# Side-chain recognition between a minibinder and a sugar nucleotide hydrolase

The target is UDP-2,4-diacetamido-2,4,6-trideoxy-beta-L-altropyranose hydrolase from Alteromonadaceae.

Target sequence: MHRVLFRVDGNSQIGLGHLMRCLALAQHLQAEDIEVTFIISQTSLPFCQKRHDWVGKVQVIPEMPILAEIAWLKQRTDFSQANWIVLDGYQFTERYRRLLKDNTEHMALFDDNNDSGPLYADLVINGAGNAQDLGYQYSAPEARLCVGQRYRVLRREFLFQSQQPWQSRKDLVVTLGGSDPLDLTLGILSALQKHRARMPIRVITGAAYPHLTSLRQFVSQTNLLVQHLHDCQQMADVFSRARLVISAAGGSQYELQACATPSVLLVVADNQQNATEQARVQGWCETHDGRELDCGKLAEQVMQLWKNDARLQTMHKHAAQSADTQGAERVVTAMLEELRPGVSFA

Starting minibinder sequence: MKEGARRFQLKKGRRQIYIYVYAEEDKYSINFELSKKAIKYEKKIYKELKELKKLEFNSLEEALKKLEKVIELARKRGYKIKEREFI

Predicted structure:
């Protein structure tokens, strides 16, 4: 039986992106009957405990100087028995990676920018569209490269829910990321109210959303047909029932595409520009600069798009045709292939 | 504030069904995920799970009792069934 150990953190300070993409890979490993263990910080534990789709055992690593972690890890049976160690996080420096690799047979690394020196990984995972151009031939010359959008990992829920019929999709969804750092949610809802939107609306906020009191007051007083979902654990159900989603252009765009959901994507950070332009060209979304957003004009455009069933149905079909939901499966296949060359795994 | 109480993995090749029982305060509820192949070939199981998702239960035992029908139907249809840990 193969075993994989994850070293990753996720909390309100560093965000949940690292933790959630590791969970996505773990779900696919578990589907292959591979045992999974997570080593996480104490501050990450509540976020793991809240997930009903969580897989794998969880062990908390005590707070310590980062390089001291290697000695602690070596004392864990789950570490010594792991066929793979998967590492994800900016705190894991070049020195940490070298020391970890010296004590493991196979190390995989989630990477985003290739800006931290030699990787020492046996396998590199980067689902960004430009990942092949980041120079991994220099930082990881002996690694197997799982790079490019073909290797974007998605949680199991987004693989199983994308087939909802077009005619059953009735909601407008507003979801601006976990914390909504540009504070766009209330502005967009207010503008939709001013334009007298009458469709069912779902507003999604993450656990770190800072304006809950104001939002709940708005929802209780508005004549919009709106439902607020806080810390939603069933996002694929929400997206697959949606006729249109207004979303930040982060990682959620791949989830929306997998659910075949027509979208309006708002760029809220510079590093989202390239992937969002690729999505626009594929024809399943419209895009706007969220950093300079006129919410009134956006609401007008959304109301016009909402009424255009032919265009929305075309966007729906383009999302379904362009979605590549096999990224995590490809990563797991690569990991297993590295274990296969005629060696008994005792 | 939802806590996991039980989880089931039902697998027959690419037909995969995941069933979750979770608790919030004094109530229990059921959620599920089906692969595309499971949706296509397991219409009765899918229908039963959709109805169970609409319900709340006063105890874990009640929720598990309602799931027994689905689990046995899956077993008869050749699924491997594993109960998985929550953390």
């Amino acid at each position: 039986m193969h075993r994989v150990l994850f070293r990753v953190d996720g909390n309100s300070q560093i965000g949940l992106g690292h933790l959630m993409r590791c969970l996505a890979l773990a779900q696919h490993l578990q589907a292959e009957d591979i045992e999974v263990t997570f080593i996480i910080s104490q501050t990450s534990l509540p976020f793991c405990q809240k997930r009903h789709d969580w897989v794998g055992k969880v062990q908390v690593i005590p707070e310590m100087p980062i390089l001291a972690e290697i000695a602690w890890l070596k004392q864990r049976t789950d570490f010594s028995q792991a066929n793979w160690i998967v590492l994800d996080g900016y705190q894991f420096t070049e020195r940490y990676r070298r020391l970890l690799k010296d004590n493991t047979e196979h190390m995989a690394l989630f990477d985003d920018n290739n800006d931290s020196g030699p990787l020492y990984a046996d396998l590199v995972i980067n689902g960004a569209g430009n990942a092949q151009d980041l120079g991994y031939q220099y930082s990881a010359p002996e690694a197997r490269l799982c790079v490019g959008q073909r290797y974007r990992v998605l949680r199991r829920e987004f693989l199983f829910q994308s087939q909802q019929p077009w005619q059953s999709r009735k909601d407008l969804v507003v979801t601006l990321g976990g914390s909504d750092p540009l504070d766009l949610t209330l502005g967009i809802l207010s503008a939709l109210q001013k334009h007298r939107a009458r469709m069912p609306i779902r507003v999604i906020t993450g656990a770190a959303y800072p304006h809950l009191t104001s939002l709940r007051q708005f929802v209780s007083q508005t004549n919009l047909l709106v439902q607020h979902l806080h810390d939603c654990q069933q996002m694929a159900d929400v997206f697959s029932r949606a006729r249109l989603v207004i979303s930040a252009a982060g990682g959620s765009q791949y989830e929306l595409q997998a659910c075949a959901t027509p979208s309006v994507l708002l760029v809220v950070a510079d590093n989202q520009q390239n992937a969002t332009e690729q999505a626009r060209v594929q024809g399943w979304c419209e895009t706007h600069d969220g950093r300079e957003l006129d919410c009134g004009k956006l609401a007008e455009q959304v109301m016009q798009l909402w009424k255009n069933d032919a265009r929305l149905q075309t966007m729906h079909k383009h999302a379904a045709q362009s979605a590549d939901t096999q990224g995590a499966e490809r990563v797991v296949t690569a990991m297993l292939e590295e274990l296969r060359p005629g060696v008994s795994f005792a | 504030m939802k806590e996991g109480a039980r989880r089931f993995q039902l697998k027959k090749g690419r037909r995969q069904i995941y069933i979750y029982v979770y608790a919030e305060e004094d109530k229990y509820s059921i959620n599920f995920e089906l692969s595309k192949k499971a949706i296509k070939y397991e219409k009765k199981i899918y229908k039963e799970l959709k109805e169970l998702k609409k319900l709340e239960f006063n105890s874990l035992e009640e929720a598990l009792k309602k799931l027994e029908k689905v689990i046995e139907l899956a077993r008869k249809r050749g699924y491997k069934i594993k109960e998985r840990e929550f953390i």

All structures and effects on binding described here are computed, not measured.

## The binder's first helix and the residues leading into it

The first mutant carries I39R, in the binder's first helix, and the predicted effect is positive. The original isoleucine only grazes target F160. Arginine, longer and tipped with hydrogen-bond donors, bonds to the backbone of that residue and lies against target S162. A likely explanation is that backbone carbonyls are often free where a helix gives way to a loop, as the target's does here. Elsewhere, binder R7 gains a hydrogen bond to the backbone of target H52. This mutant becomes the baseline, the best design so far and the one on which further replacements are made.

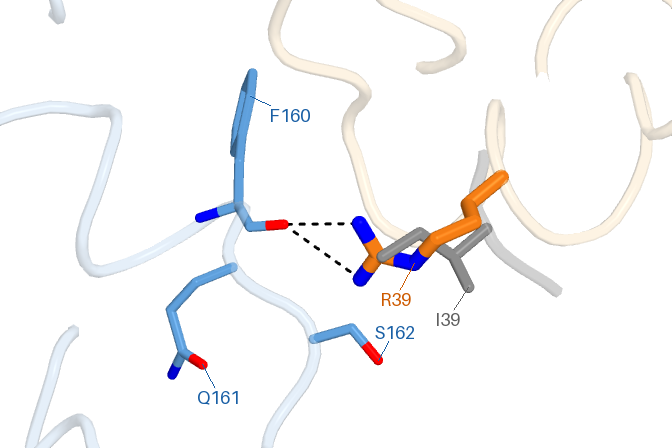
I39R beside target F160, Q161 and S162, with the old side chain in gray, the new one in orange and target residues in blue. Here and below, any dashes link polar atoms that lie close in one sampled model; only those that persist from model to model count as bonds in the text.

S35N, in the binder loop just before that helix, scores far below the baseline. Serine rests against target F160, whereas the asparagine mutant cannot be placed reliably on the target at all. The larger amide may disturb the local fit in this particular sequence, but there are no dependable new contacts against which to check that idea. The baseline keeps its serine.

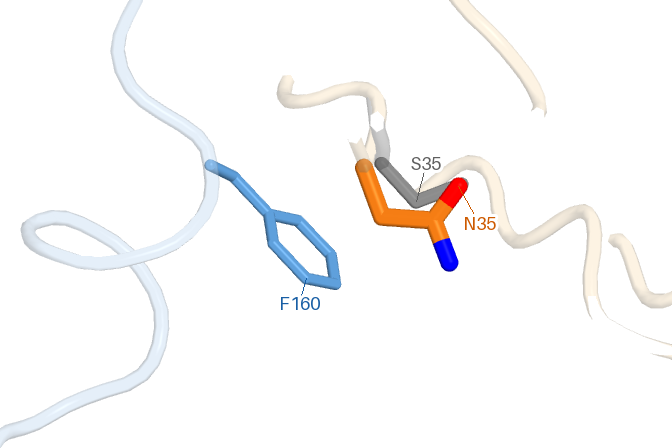
S35N overlaid on the baseline's pose, next to target F160.

For L34I, in the binder's third strand, the predicted effect is positive. Leucine and isoleucine both make only glancing contact with target F160, so the contacts do not explain the gain. Isoleucine branches close to the backbone and generally suits strands, and it may help to steady this stretch of the binder. I34 joins R39 in the baseline.

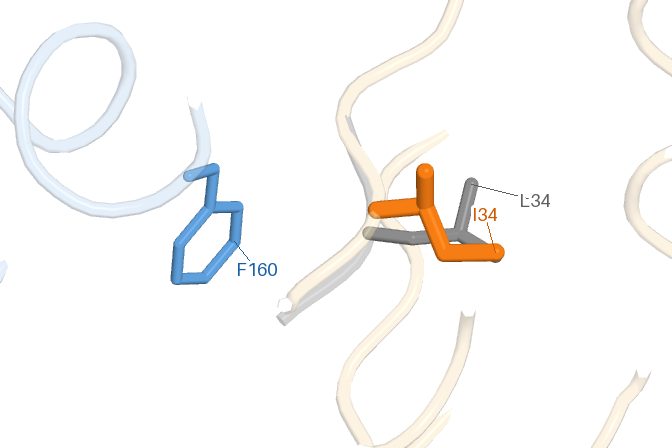
L34I with target F160.

S35N is then made on the baseline containing I34, and again scores far below it. The complex in which serine leans on target F160 gives way to one with no trustworthy arrangement. Changing the neighboring binder residue has not been enough to accommodate asparagine, and the mutant is set aside.

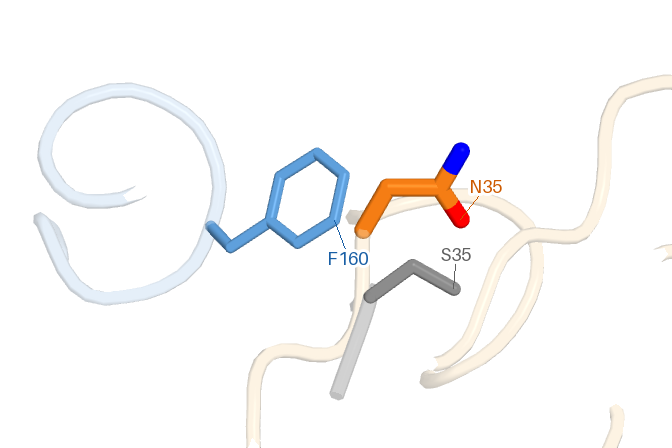
S35N with target F160.

## The binder's first strand and the contacts flanking its sheet

The next mutant combines K11F, in the binder's first strand, with the reversal I34L. Its predicted effect is strongly negative. In the baseline, K11 donates a hydrogen bond to the backbone of target A31 and forms a salt bridge with target D33. Phenylalanine can do neither, and the mutant has no well-defined position on the target. Undoing L34I may contribute, but earlier designs with L34 did settle into a pose, so the replacement of lysine is the likelier cause of so large a drop. Neither change is kept.

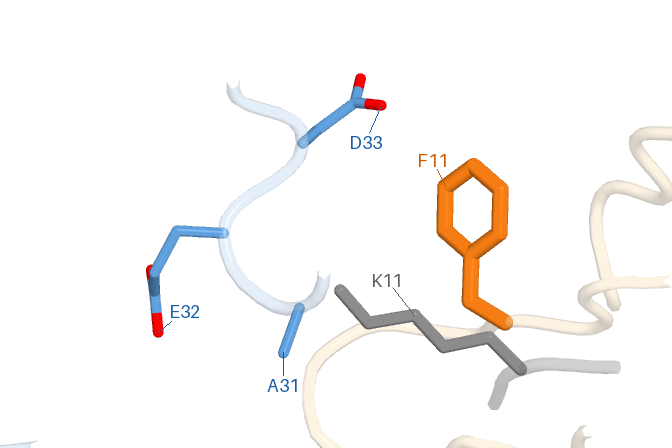
K11F beside target A31, E32 and D33.

R14E, in a binder loop, and R39D, in the first helix, together score below the baseline. R14 forms a salt bridge with target E329, while glutamate, bearing the same charge as that partner, finds no lasting contact. D39 makes a hydrogen bond to target S162 but gives up the one to the backbone of target F160, as expected of a carboxylate with no hydrogen to donate. Either charge reversal could account for the decline, and both arginines stay.

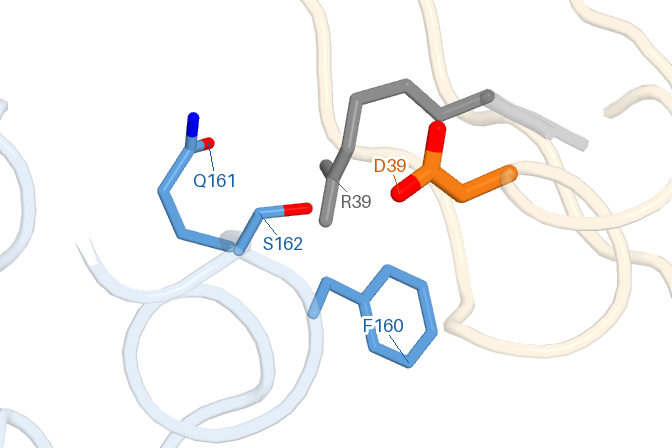
R39D beside target F160, Q161 and S162.

Another mutant brings together R7Q in the binder's first strand, S35N in the loop and L73K in the third helix. The predicted effect is positive. R7 bonds to the backbone of target R51 and H52, and the shorter, neutral glutamine bonds instead to the backbone of target W54, farther along the same loop. N35 lies against target F160 as serine does, and binder F86 picks up contact with target H52. Position 73 has no persistent partner on the target with either side chain.

The asparagine that is so costly alone is thus tolerated in this company. Its effect appears to depend on the surrounding sequence, although the contacts do not reveal how, and no single replacement can be credited with the gain. All three enter the baseline.

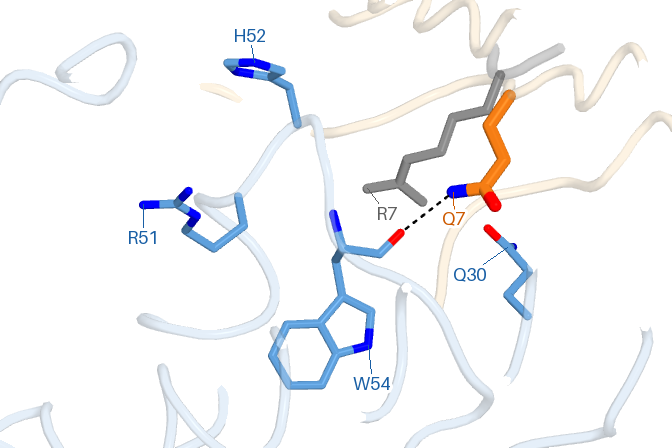
R7Q among target Q30, R51, H52 and W54.

With S29K in the third strand and F86L near the binder's C terminus, the design scores above the baseline. Neither serine nor lysine at position 29 engages the target consistently. Leucine at 86 sits against target H52 just as phenylalanine does, which suggests that this contact does not need an aromatic ring. New hydrogen bonds appear elsewhere, from binder Q7 to target Q30 and from binder Y22 to target Q234. A small shift in how the binder sits could explain them, but either replacement might cause it. Both are carried forward.

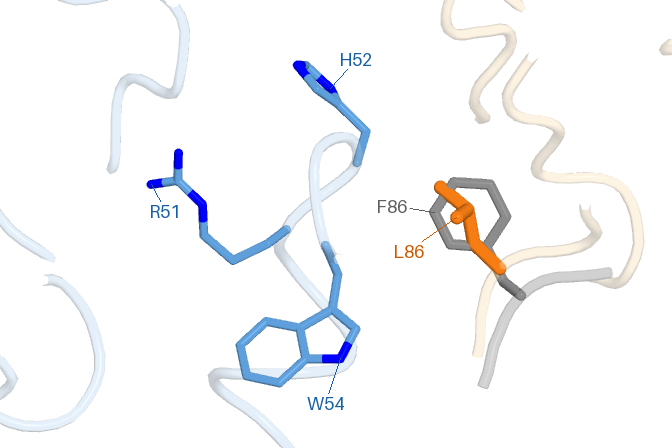
F86L beside target R51, H52 and W54.

## The face of the binder's sheet and its surroundings

Y18F in the binder's second strand, N31A in the third strand and Y46F in the second helix have a negative predicted effect when made together. Each removes a polar group. Y18 lies against target R156 and F160, whereas F18 touches target R156 and A31. N31 rests on target Q234, but the smaller alanine only brushes that residue and target H52. Without its hydroxyl, position 46 loses the hydrogen bond to target S162.

The changes also spread. Binder Q16 parts from target F160, binder Q7 trades its bond to target Q30 for one to the backbone of target H52, and binder R84 comes to rest on target Q30. Reduced contact around target F160, S162 and Q234 plausibly explains the result, though the cost cannot be divided among the replacements. None is retained.

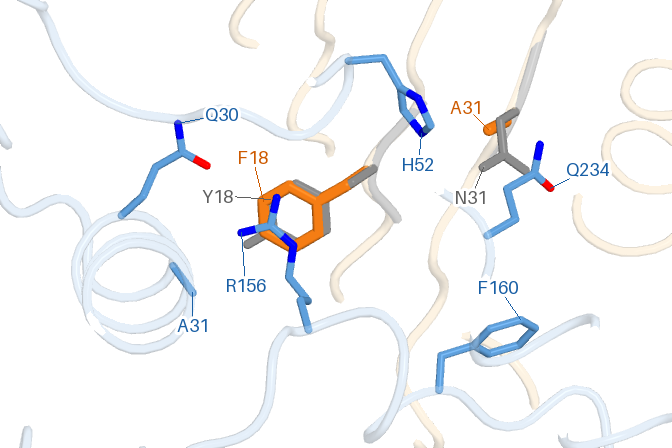
Y18F and N31A with target Q30, A31, H52, R156, F160 and Q234.

The pair R14K, in a binder loop, and K36P, at the start of the first helix, scores about level with the baseline. In this baseline R14 no longer holds a steady contact with the target, and lysine makes none either. K36 likewise has no regular partner, while proline just reaches target L159. Proline is often tolerated in the first turn of a helix, which may be why it costs nothing evident. The baseline is unchanged.

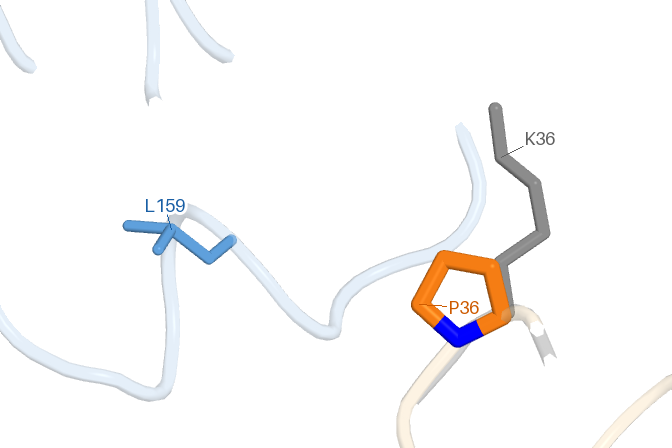
K36P near target L159.

When K36P is paired instead with G4N, in a loop near the binder's N terminus, the predicted effect is neutral. Position 4 forms no lasting contact before or after, and P36 again skims target L159. The hydrogen bond from binder Y22 to target Q234 disappears without a clear penalty, suggesting that the design does not depend on it. Neither replacement is adopted.

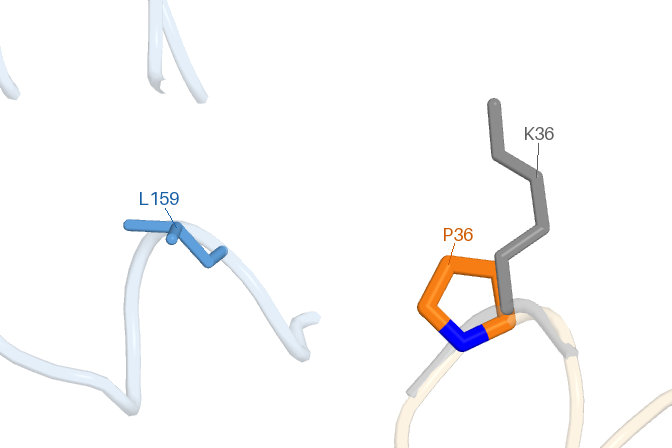
K36P and target L159 in close-up.

E33R, in the binder's third strand, scores far below the baseline. The glutamate forms a salt bridge with target R156 and fits against target R156, E157 and F160. It also lies near the like charge of target D53, so a positive residue might seem attractive here. With arginine, however, no credible pose emerges. The probable reason is that it turns attraction to target R156 into repulsion and adds bulk at a closely fitted spot, outweighing any benefit near target D53. E33 stays.

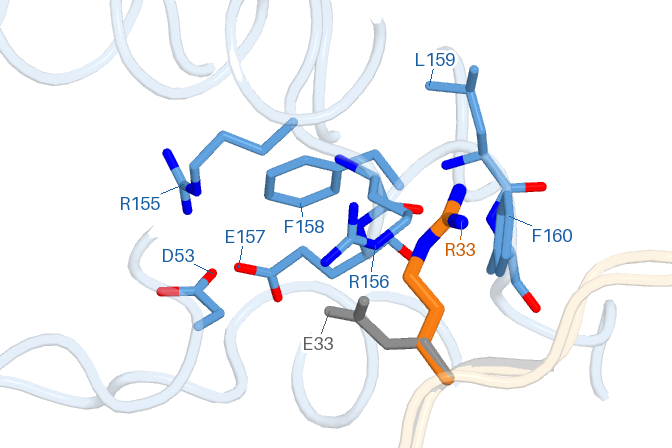
E33R overlaid on the baseline's pose, with target D53 and the stretch from R155 to F160.

For Y20S, in the binder's second strand, the predicted effect is negligible. Tyrosine covers target H52 and D53 and hydrogen-bonds to target R156, while serine scarcely reaches target H52. Binder Q7 and Q9 lose their bonds to target Q30, and binder Y22 loses its bond to target Q234, although Q7 gains one to the backbone of target H52. The contacts do not explain why so much can be lost at so little cost. A residue that looks well connected need not be essential, but with no gain from serine the baseline keeps Y20.

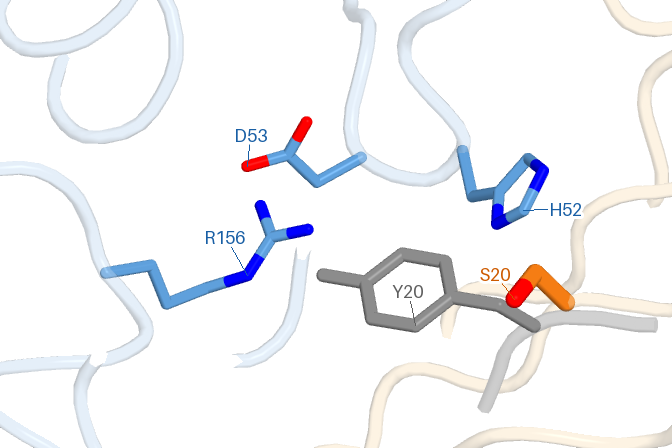
Y20S beside target H52, D53 and R156.

## Binder positions around the interface

A mutant with E25D in a binder loop, K43P in the second helix and R75E in the third helix scores on a par with the baseline. None of these positions has a stable contact with the target, before or after. That may be why even a proline and a charge reversal leave no clear mark, though opposing effects could also cancel. The replacements are not carried forward.

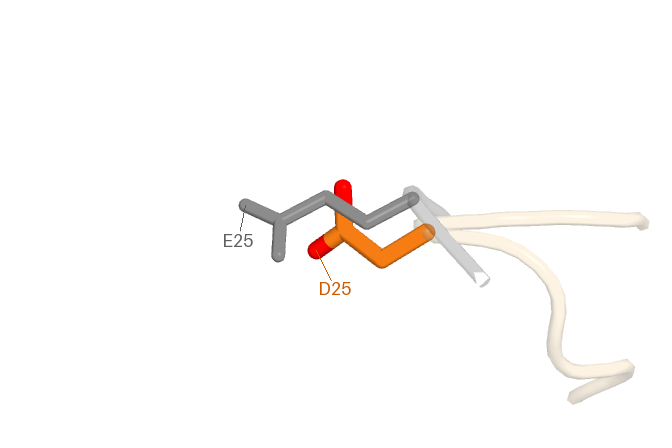
E25D, with no target residue near enough to be drawn.

K12N, in the binder's first strand, combined with K43P has essentially no predicted effect. Neither the lysines nor their substitutes engage the target steadily. Neighboring side chains in a strand point to opposite faces, which probably explains why position 12 can change quietly beside the interacting K11. The baseline stands.

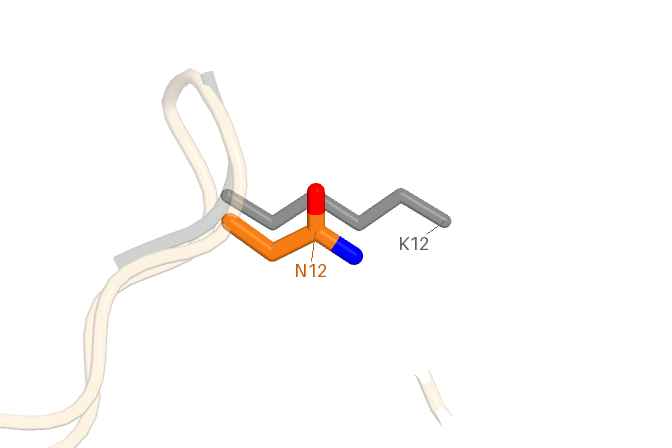
K12N, with no target residue within drawing range.

## The interface as a whole

The best design is the baseline reached with S29K and F86L. It differs from the start by R7Q, S29K, L34I, S35N, I39R, L73K and F86L. It scores far above the starting design, and its interface is predicted with confidence.

Final sequence: MKEGARQFQLKKGRRQIYIYVYAEEDKYKINFEINKKARKYEKKIYKELKELKKLEFNSLEEALKKLEKVIEKARKRGYKIKERELI

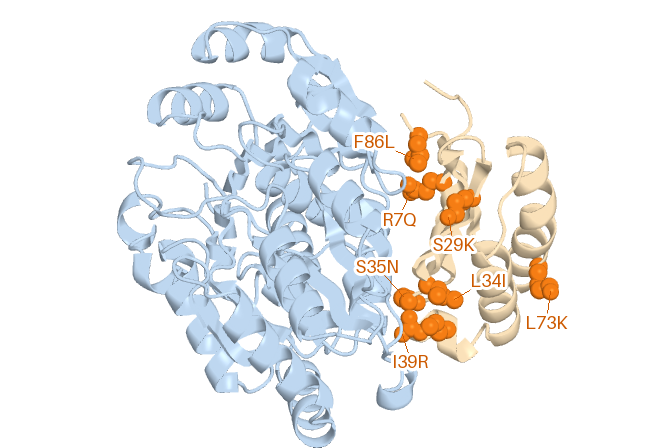
The whole final complex, with the target in pale blue, the binder in pale orange and the side chains that differ from the start as orange spheres.

Along the target's stretch from R156 to S162, the predictions favor a binder that combines packing with well-placed polar groups. The clearest preferences are for glutamate at binder position 33, paired with target R156, and a long hydrogen-bond donor such as arginine at 39, reaching the backbone of target F160. Binder Q16, Y18 and N35 also gather around target F160, with isoleucine preferred to leucine at nearby position 34. Binder Y18, N31 and Y46 are favored as a group over less polar substitutes.

Along the target's stretch from Q30 to D33, the predictions favor lysine at binder position 11, offering both a charge and a hydrogen bond. In the modelled complex it is supported by the binder's Q7 and Q9 amides and by a salt bridge from binder K82 to target D33. The binder's tail supplies nonpolar contact, with L86 on target H52 and I87 against target C48, Q49, W54 and V58, although alternatives to I87 are untested.

The predictions disfavor a positive charge at binder position 33, an aromatic ring in place of K11, and acidic residues at 14 and 39 together. Asparagine at 35 calls for caution, since it is tolerated only in designs that also carry Q7 and K73. The mutants confined to binder positions with no steady target contact bring no predicted gain.